Student: One arginine stands out at this site, on a helix among acidic residues. It belongs to RimI, a ribosomal protein S18 acetylase from Paenibacillus, and our binder is a nanobody.

Target: MLRLRKPKRDDPLIYKLIVKELIPQSHLQWDQQQILDDLPDRLGEGVTYVETTRGRFMGFIHVFKHQENLVIDMLAVDSRYQGTGIGSKLLEKAEHYGLLKKCRQSVLLSDYGNEQAKRFYLRHGYHIARFLPSVICYEMTKKL

Starting nanobody: EVQLVESGGGLVQAGGSLRLSCVASGINVLVEILAWYRQPPGNERDWVATIFSWFTSYADSVKGRFTVSRDNAKNTLYLQMNSLEPEDTATYYCWDYQNEIWGQGTLVTVSS

Predicted complex (target, then binder):
Amino acid sequence: MLRLRKPKRDDPLIYKLIVKELIPQSHLQWDQQQILDDLPDRLGEGVTYVETTRGRFMGFIHVFKHQENLVIDMLAVDSRYQGTGIGSKLLEKAEHYGLLKKCRQSVLLSDYGNEQAKRFYLRHGYHIARFLPSVICYEMTKKL
Amino acid sequence: EVQLVESGGGLVQAGGSLRLSCVASGINVLVEILAWYRQPPGNERDWVATIFSWFTSYADSVKGRFTVSRDNAKNTLYLQMNSLEPEDTATYYCWDYQNEIWGQGTLVTVSS
């Protein structure tokens, strides 16, 4: 079931997915206390959609509008449910939100070493706009 | 309008500490990719540190001595500089990757 985030119910599970699925894909240093301190405020910007099925927290996407861009801040699917179309459902929902907010394009950062994410976004019509060396990420964009 | 204003520079003896601040307006420091650069006298700007999401990255020359952080309530980026060396003497700038905007800089002088 695709739905809006419920902070008290979902935030502990979102935190676990960040640590489990997103952090290992980065070449950067990270700070667990920084995640705990910042997550409620970060998720308070924009909108978060979650995918759940009868007690199973399967994935989430967090997005916000920045000027004319829909920024895909985070997208994570539990490894047990990857390859089942959940990521595509979350992305399509967020892109629709971007259209409703009059965004001209969607923008995200994909970690250099995350070939699965890069292929996923390429399949959904994104292209690599540039490489950002200081964070070791590709900036990827798609016209909405 | 996006603005970045650095402060906290000054004269400090080798081995000392300073904390630089970069107050932002027109952006939210929590969601931006923000960095510190420094320009030693007569040289080009060198990357120092970046903060993005929950991640930080540091130039090898400052690892273990410098720490970048944010205060979301004050919309401010910080650079804590410890164990300062004369080679750390530079004008320090904050940078916003998404908007490609520099601050005006704050001078740090480390004396022997």

How should I read what follows?

Tutor: Every structure and outcome here is a model's prediction, plausible but unmeasured. Numbering runs sequentially along each chain, with no antibody scheme. Your arginine is the target's Arg42. Mutations are always in the binder, and each round is compared with the working design, the best so far.

Student: We begin with Val31 to Ala in CDR1. The valine rests against the target's Phe64. What happens?

Tutor: It comes out behind in the prediction, so we keep the starting design. The variant has no reliable pose, leaving its contacts unknown. Perhaps a lone methyl group is too short to reach that aromatic ring.

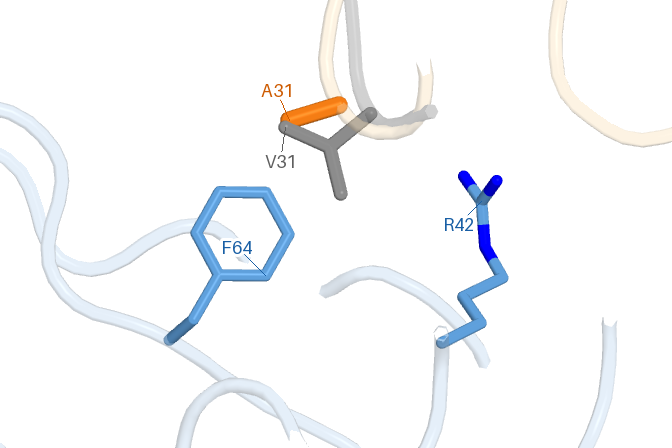
Val31 to Ala, overlaid on the earlier pose near target Arg42 and Phe64, with the old side chain gray, the new one orange and target residues blue. Only one of the repeated predictions is pictured each time, with dashes for its possible hydrogen bonds; a bond that most other predictions lack is treated as absent in the text.

Student: What about Ser53 to Thr in CDR2 with Tyr97 to Ile in CDR3? The serine grazes target Arg42, while the tyrosine lies against target Leu132 and hydrogen-bonds to Ser134.

Tutor: Predicted affinity falls, and both are dropped. Thr53 leans on the arginine, but Ile97 only skims the target, and the binder's Phe55 loses some packing. Isoleucine lacks tyrosine's reach and hydroxyl, which may matter, though the two effects can't be separated.

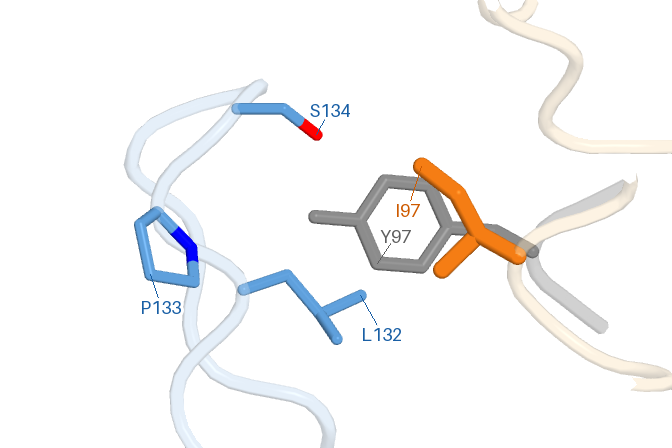
Tyr97 to Ile, with target Leu132, Pro133 and Ser134.

Student: Next come Asn28 to Ala and Leu30 to Ala in CDR1. The asparagine hydrogen-bonds to target Glu45. The leucine lies across target Asp38, Asp41 and Arg42, with a backbone hydrogen bond to that arginine.

Tutor: The pair is computed to be unfavorable and is discarded. The model can't place this variant with confidence. Removing a polar partner and a sizable nonpolar surface together probably loosens the loop's hold.

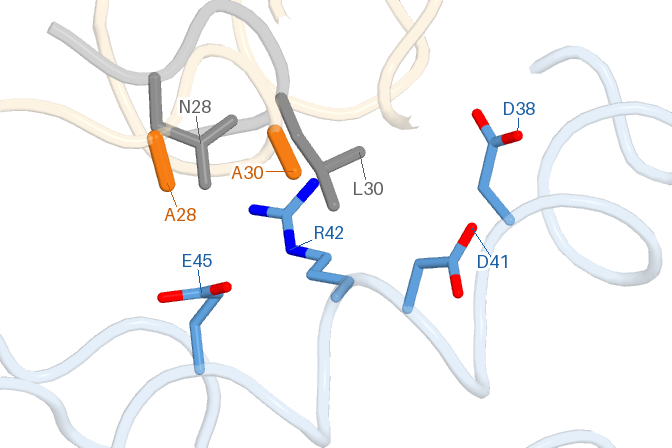
Asn28 to Ala and Leu30 to Ala, with target Asp38, Asp41, Arg42 and Glu45.

Student: And Trp54 to Phe alone? That CDR2 tryptophan touches the target's Ile18, Ile35, Asp38, Leu39, Arg42 and Met74.

Tutor: Predicted affinity rises sharply, and this becomes the working design. Phe54 keeps target Ile18, Ile35, Arg42 and Met74, while the binder's Glu32 gains a hydrogen bond to target His66. The ring itself touches fewer residues, so I infer a better fit: this largely hydrophobic pocket may be cramped for tryptophan.

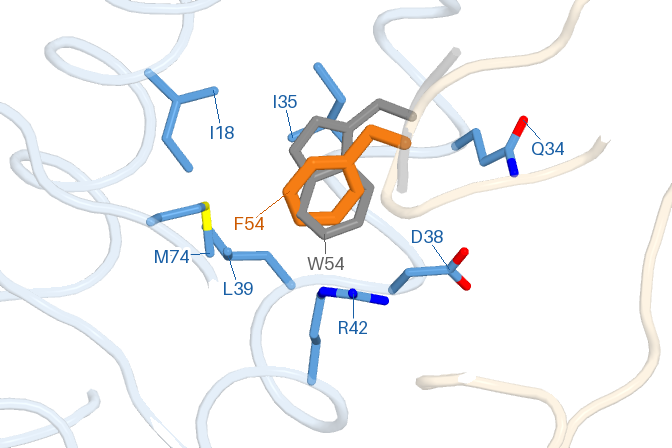
Trp54 to Phe among target Ile18, Ile35, Asp38, Leu39, Arg42 and Met74.

Student: Now Tyr97 to Ala and Asn99 to Ser in CDR3, where the old residues hydrogen-bond to target Ser134 and Gln67, respectively?

Tutor: That comes out far behind in the prediction, so neither stays. Ala97 just brushes target Arg130, and Ser99 finds no lasting partner. The binder's Trp47 and Thr50 also lose their hold on the target's Ser134 and Val135 loop. The shorter side chains seem to leave this whole flank poorly supported.

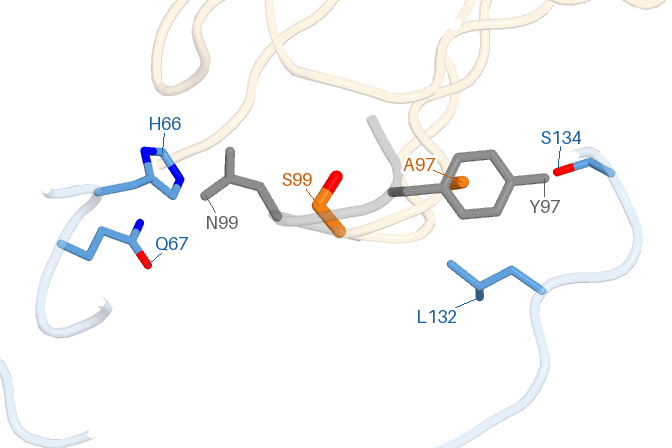
Tyr97 to Ala and Asn99 to Ser, with target His66, Gln67, Leu132 and Ser134.

Student: What of Asn28 to Lys with Glu100 to Lys? Asn28 has its bond to target Glu45, and Glu100, in CDR3, hardly meets target Arg130.

Tutor: Together they are computed to be favorable, and both join the working design. Lys28 lies along target Glu45 and forms a salt bridge with it, while Lys100 has no stable contact. The binder's Tyr97 switches its hydrogen bond from target Ser134 to Glu139. The new charge pair is the likeliest explanation, though it isn't tested alone.

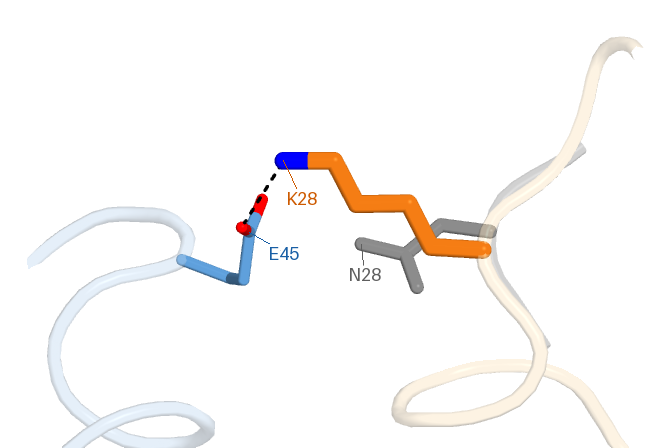
Asn28 to Lys beside target Glu45.

Student: Then Lys28 to Thr, at that salt bridge, plus Tyr58 to Lys in CDR2, where the tyrosine rests on target Gln29.

Tutor: Predicted affinity falls steeply, and the working design stands. Neither new residue holds on to the target. The binder's Phe54 picks up contacts, but its Phe55 slips off target Ile23 and Ser26. Losing the charge pair, the aromatic packing or both could be responsible.

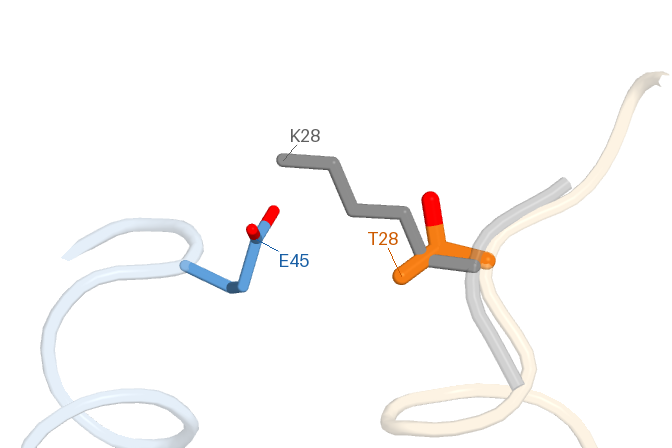
Lys28 to Thr beside target Glu45.

Student: How do Ser53 to Gly and Ser57 to Pro fare in CDR2? Ser53 is only marginally in contact, near target Arg42, and Ser57 hydrogen-bonds to the backbone of target Ser134.

Tutor: They come out behind in the prediction and are set aside. Gly53 still grazes the arginine, and Pro57 sits against target Leu28 instead. Proline has no hydroxyl to make the old bond, and both residues alter backbone flexibility, so either could disturb the loop.

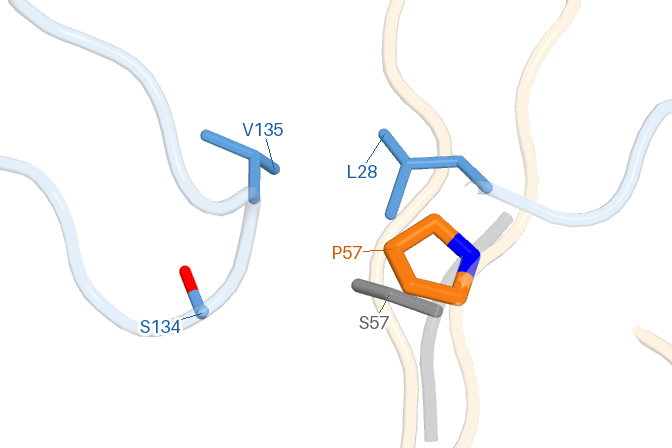
Ser57 to Pro, with target Leu28, Ser134 and Val135.

Student: Consider Thr50 to Met and Phe54 to Ala, also in CDR2. The threonine touches target Val135, and the ring now sits among target Ile35, Leu39, Arg42 and Met74.

Tutor: This is computed to be strongly unfavorable, and we keep neither. Met50 reaches target Ser134 and Val135, but the binder's Phe52 loses target Leu28 and Val135. Ala54 meets target Gln34 and Ile35 and makes a backbone bond to Asp31, leaving the rest of the pocket untouched. An unfilled pocket is a plausible cost, as is crowding by methionine.

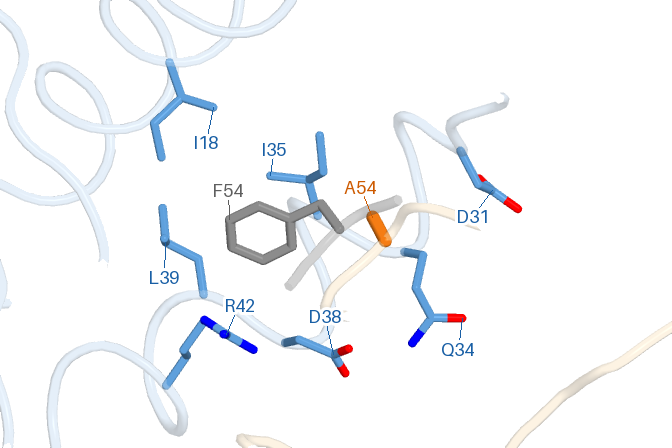
Phe54 to Ala, with target Asp31, Gln34, Ile35, Leu39 and Arg42.

Student: What about Leu30 to Glu with Asn99 to Thr? The leucine covers target Asp38, Asp41 and Arg42, and the asparagine bonds to target Gln67.

Tutor: The prediction puts it far behind, so both are rejected. Glu30 keeps the backbone bond to target Arg42 but loses the packing and brings its negative charge near target Glu45. Thr99 scarcely reaches target Gln67, and framework Asn72 loses its bond to target Asp38. Despite the arginine, this patch is mostly acidic and probably repels glutamate.

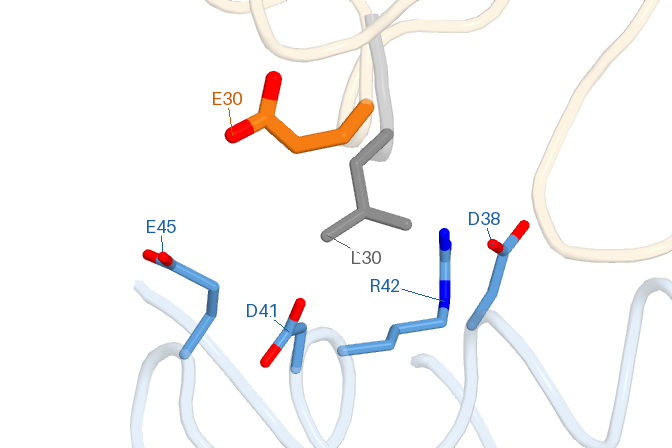
Leu30 to Glu, with target Asp38, Asp41, Arg42 and Glu45.

Student: Next, Val31 to Leu and Asn99 to Asp. The valine currently touches target Glu45 and Phe64, and the asparagine still bonds to target Gln67.

Tutor: Predicted affinity rises, and the working design takes both. Leu31 keeps those contacts and extends to target Arg42. Asp99 hydrogen-bonds to target His66 as well as Gln67. A longer nonpolar chain may fill the space better, and a carboxylate can accept bonds from both neighbors, so either or both may contribute.

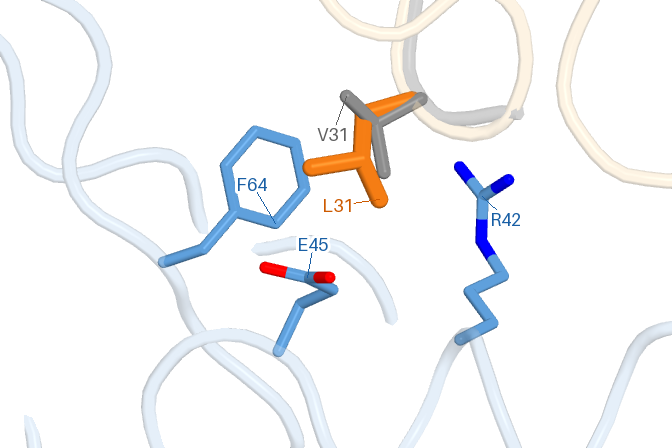
Val31 to Leu, with target Arg42, Glu45 and Phe64.

Student: And Ser53 to Gly with Phe55 to Gly in CDR2? The serine skims target Arg42, and the ring lies against target Ile23, Ser26, Leu28 and Trp30.

Tutor: Predicted affinity is about unchanged, so the working design remains. Gly53 stays marginal, and Gly55 only brushes the target's loop. The binder's Phe54 gains target Trp30 and Asp38, which might compensate, but the contacts don't really explain why losing a whole ring costs so little.

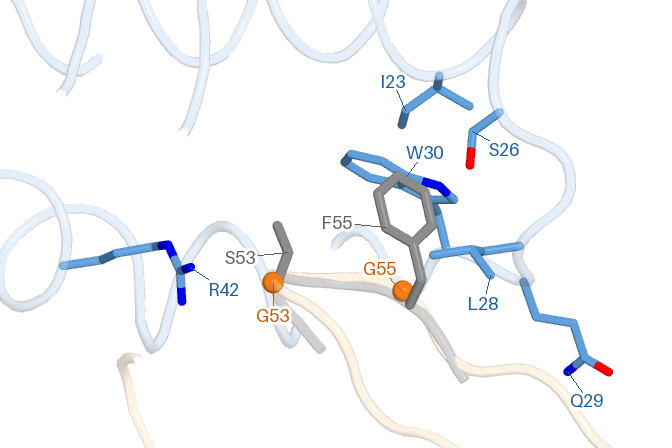
Phe55 to Gly and Ser53 to Gly, with target Ile23, Ser26, Leu28, Trp30 and Arg42.

Student: What happens with Ile27 to Tyr in CDR1 and Phe54 to Tyr? The isoleucine is just within reach of target His66, and Phe54 occupies its pocket.

Tutor: The combination is computed to be unfavorable and isn't kept. Tyr27 finds no consistent contact, and the binder's Glu32 loses its bond to target His66. Tyr54 retains the pocket contacts and adds target Gln34. Its hydroxyl may be awkward in nonpolar surroundings, but Tyr27 could equally be the cause.

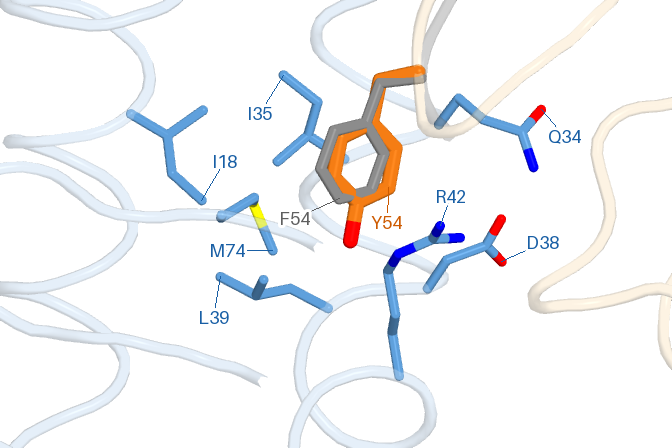
Phe54 to Tyr among target Gln34, Ile35, Leu39, Arg42 and Met74.

Student: Then Ile33 to Leu in CDR1 with Phe54 to His? The isoleucine rests on target Leu109, and the ring on target Ile35, Leu39, Arg42 and Met74.

Tutor: There is a large fall in predicted affinity, and both are dropped. Leu33 hardly reaches target Leu109, His54 touches only target Trp30 and Ile35, and the binder's Phe52 loses packing. Histidine is probably too polar for the pocket, and leucine's different branching may add to the loss.

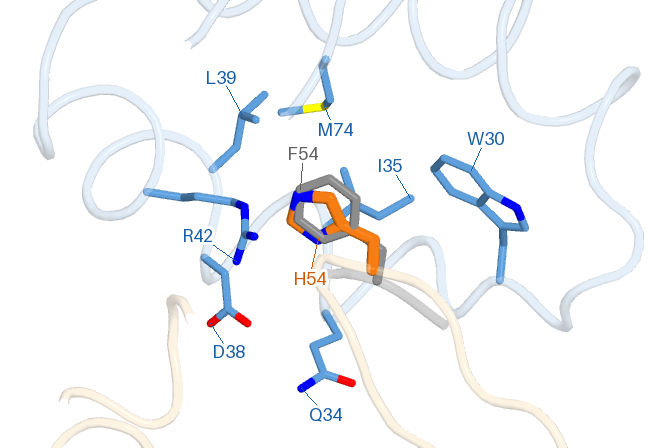
Phe54 to His, with target Trp30, Ile35, Leu39, Arg42 and Met74.

Student: And Ile33 to Gln with Tyr97 to Glu? Ile33 sits on target Leu109, while the tyrosine lies against target Leu132 and Glu139, hydrogen-bonding to the latter.

Tutor: That comes out behind in the prediction and isn't adopted. Glu97 forms a salt bridge with target Arg130, but Gln33 makes only glancing contacts, and the binder's Phe52 and Phe55 lose some packing. The charge pair apparently can't repay the lost nonpolar contact.

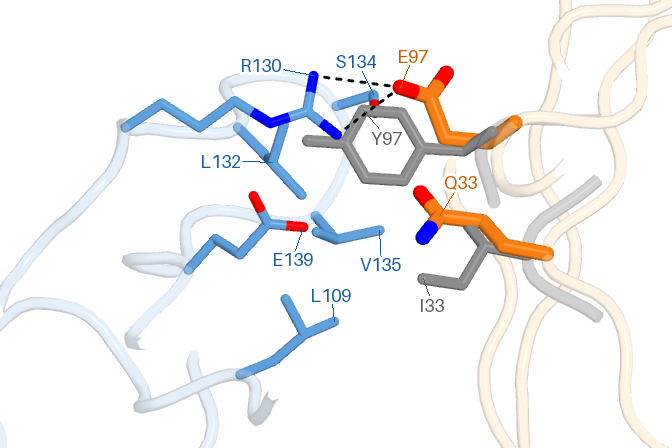
Ile33 to Gln and Tyr97 to Glu, with target Leu109, Arg130, Leu132 and Glu139.

Student: Which design is best overall?

Tutor: The one carrying Asn28 to Lys, Val31 to Leu, Trp54 to Phe, Asn99 to Asp and Glu100 to Lys. It comes out far ahead of the start in the prediction, with a confidently modelled interface.

Final nanobody: EVQLVESGGGLVQAGGSLRLSCVASGIKVLLEILAWYRQPPGNERDWVATIFSFFTSYADSVKGRFTVSRDNAKNTLYLQMNSLEPEDTATYYCWDYQDKIWGQGTLVTVSS

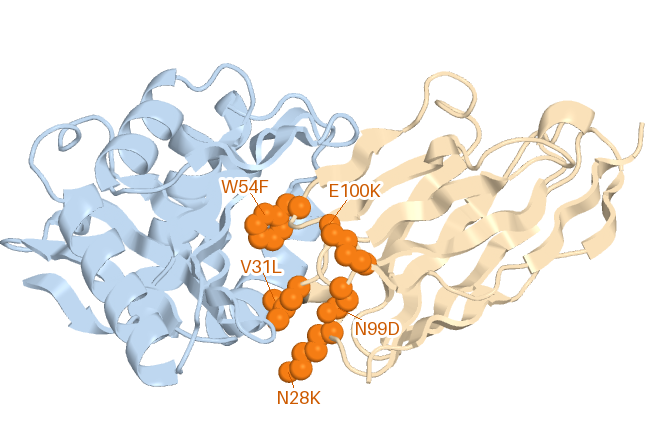
The whole final complex, with the target pale blue, the binder pale orange and side chains that differ from the start as orange spheres.

Student: So what does this target want from a binder?

Tutor: The predictions favor phenylalanine at binder position 54, in the pocket of target Ile35, Leu39, Arg42 and Met74. Its advantage over tryptophan is the only gain traced to a single mutation. In CDR1 they favor leucines at 30 and 31 around target Arg42, lysine at 28 facing target Glu45, and isoleucine at 33 on target Leu109. In CDR3 they favor tyrosine at 97 against target Leu132 and Glu139, and aspartate at 99 beside target His66 and Gln67. The ring at binder position 55 looks less essential than its contacts suggest.

They disfavor alanine at binder position 31. Less certainly, since these mutations come in pairs, they argue against small or polar residues at 54, a negative charge at 30, proline at 57, and giving up the tyrosine at 97, even for a salt bridge.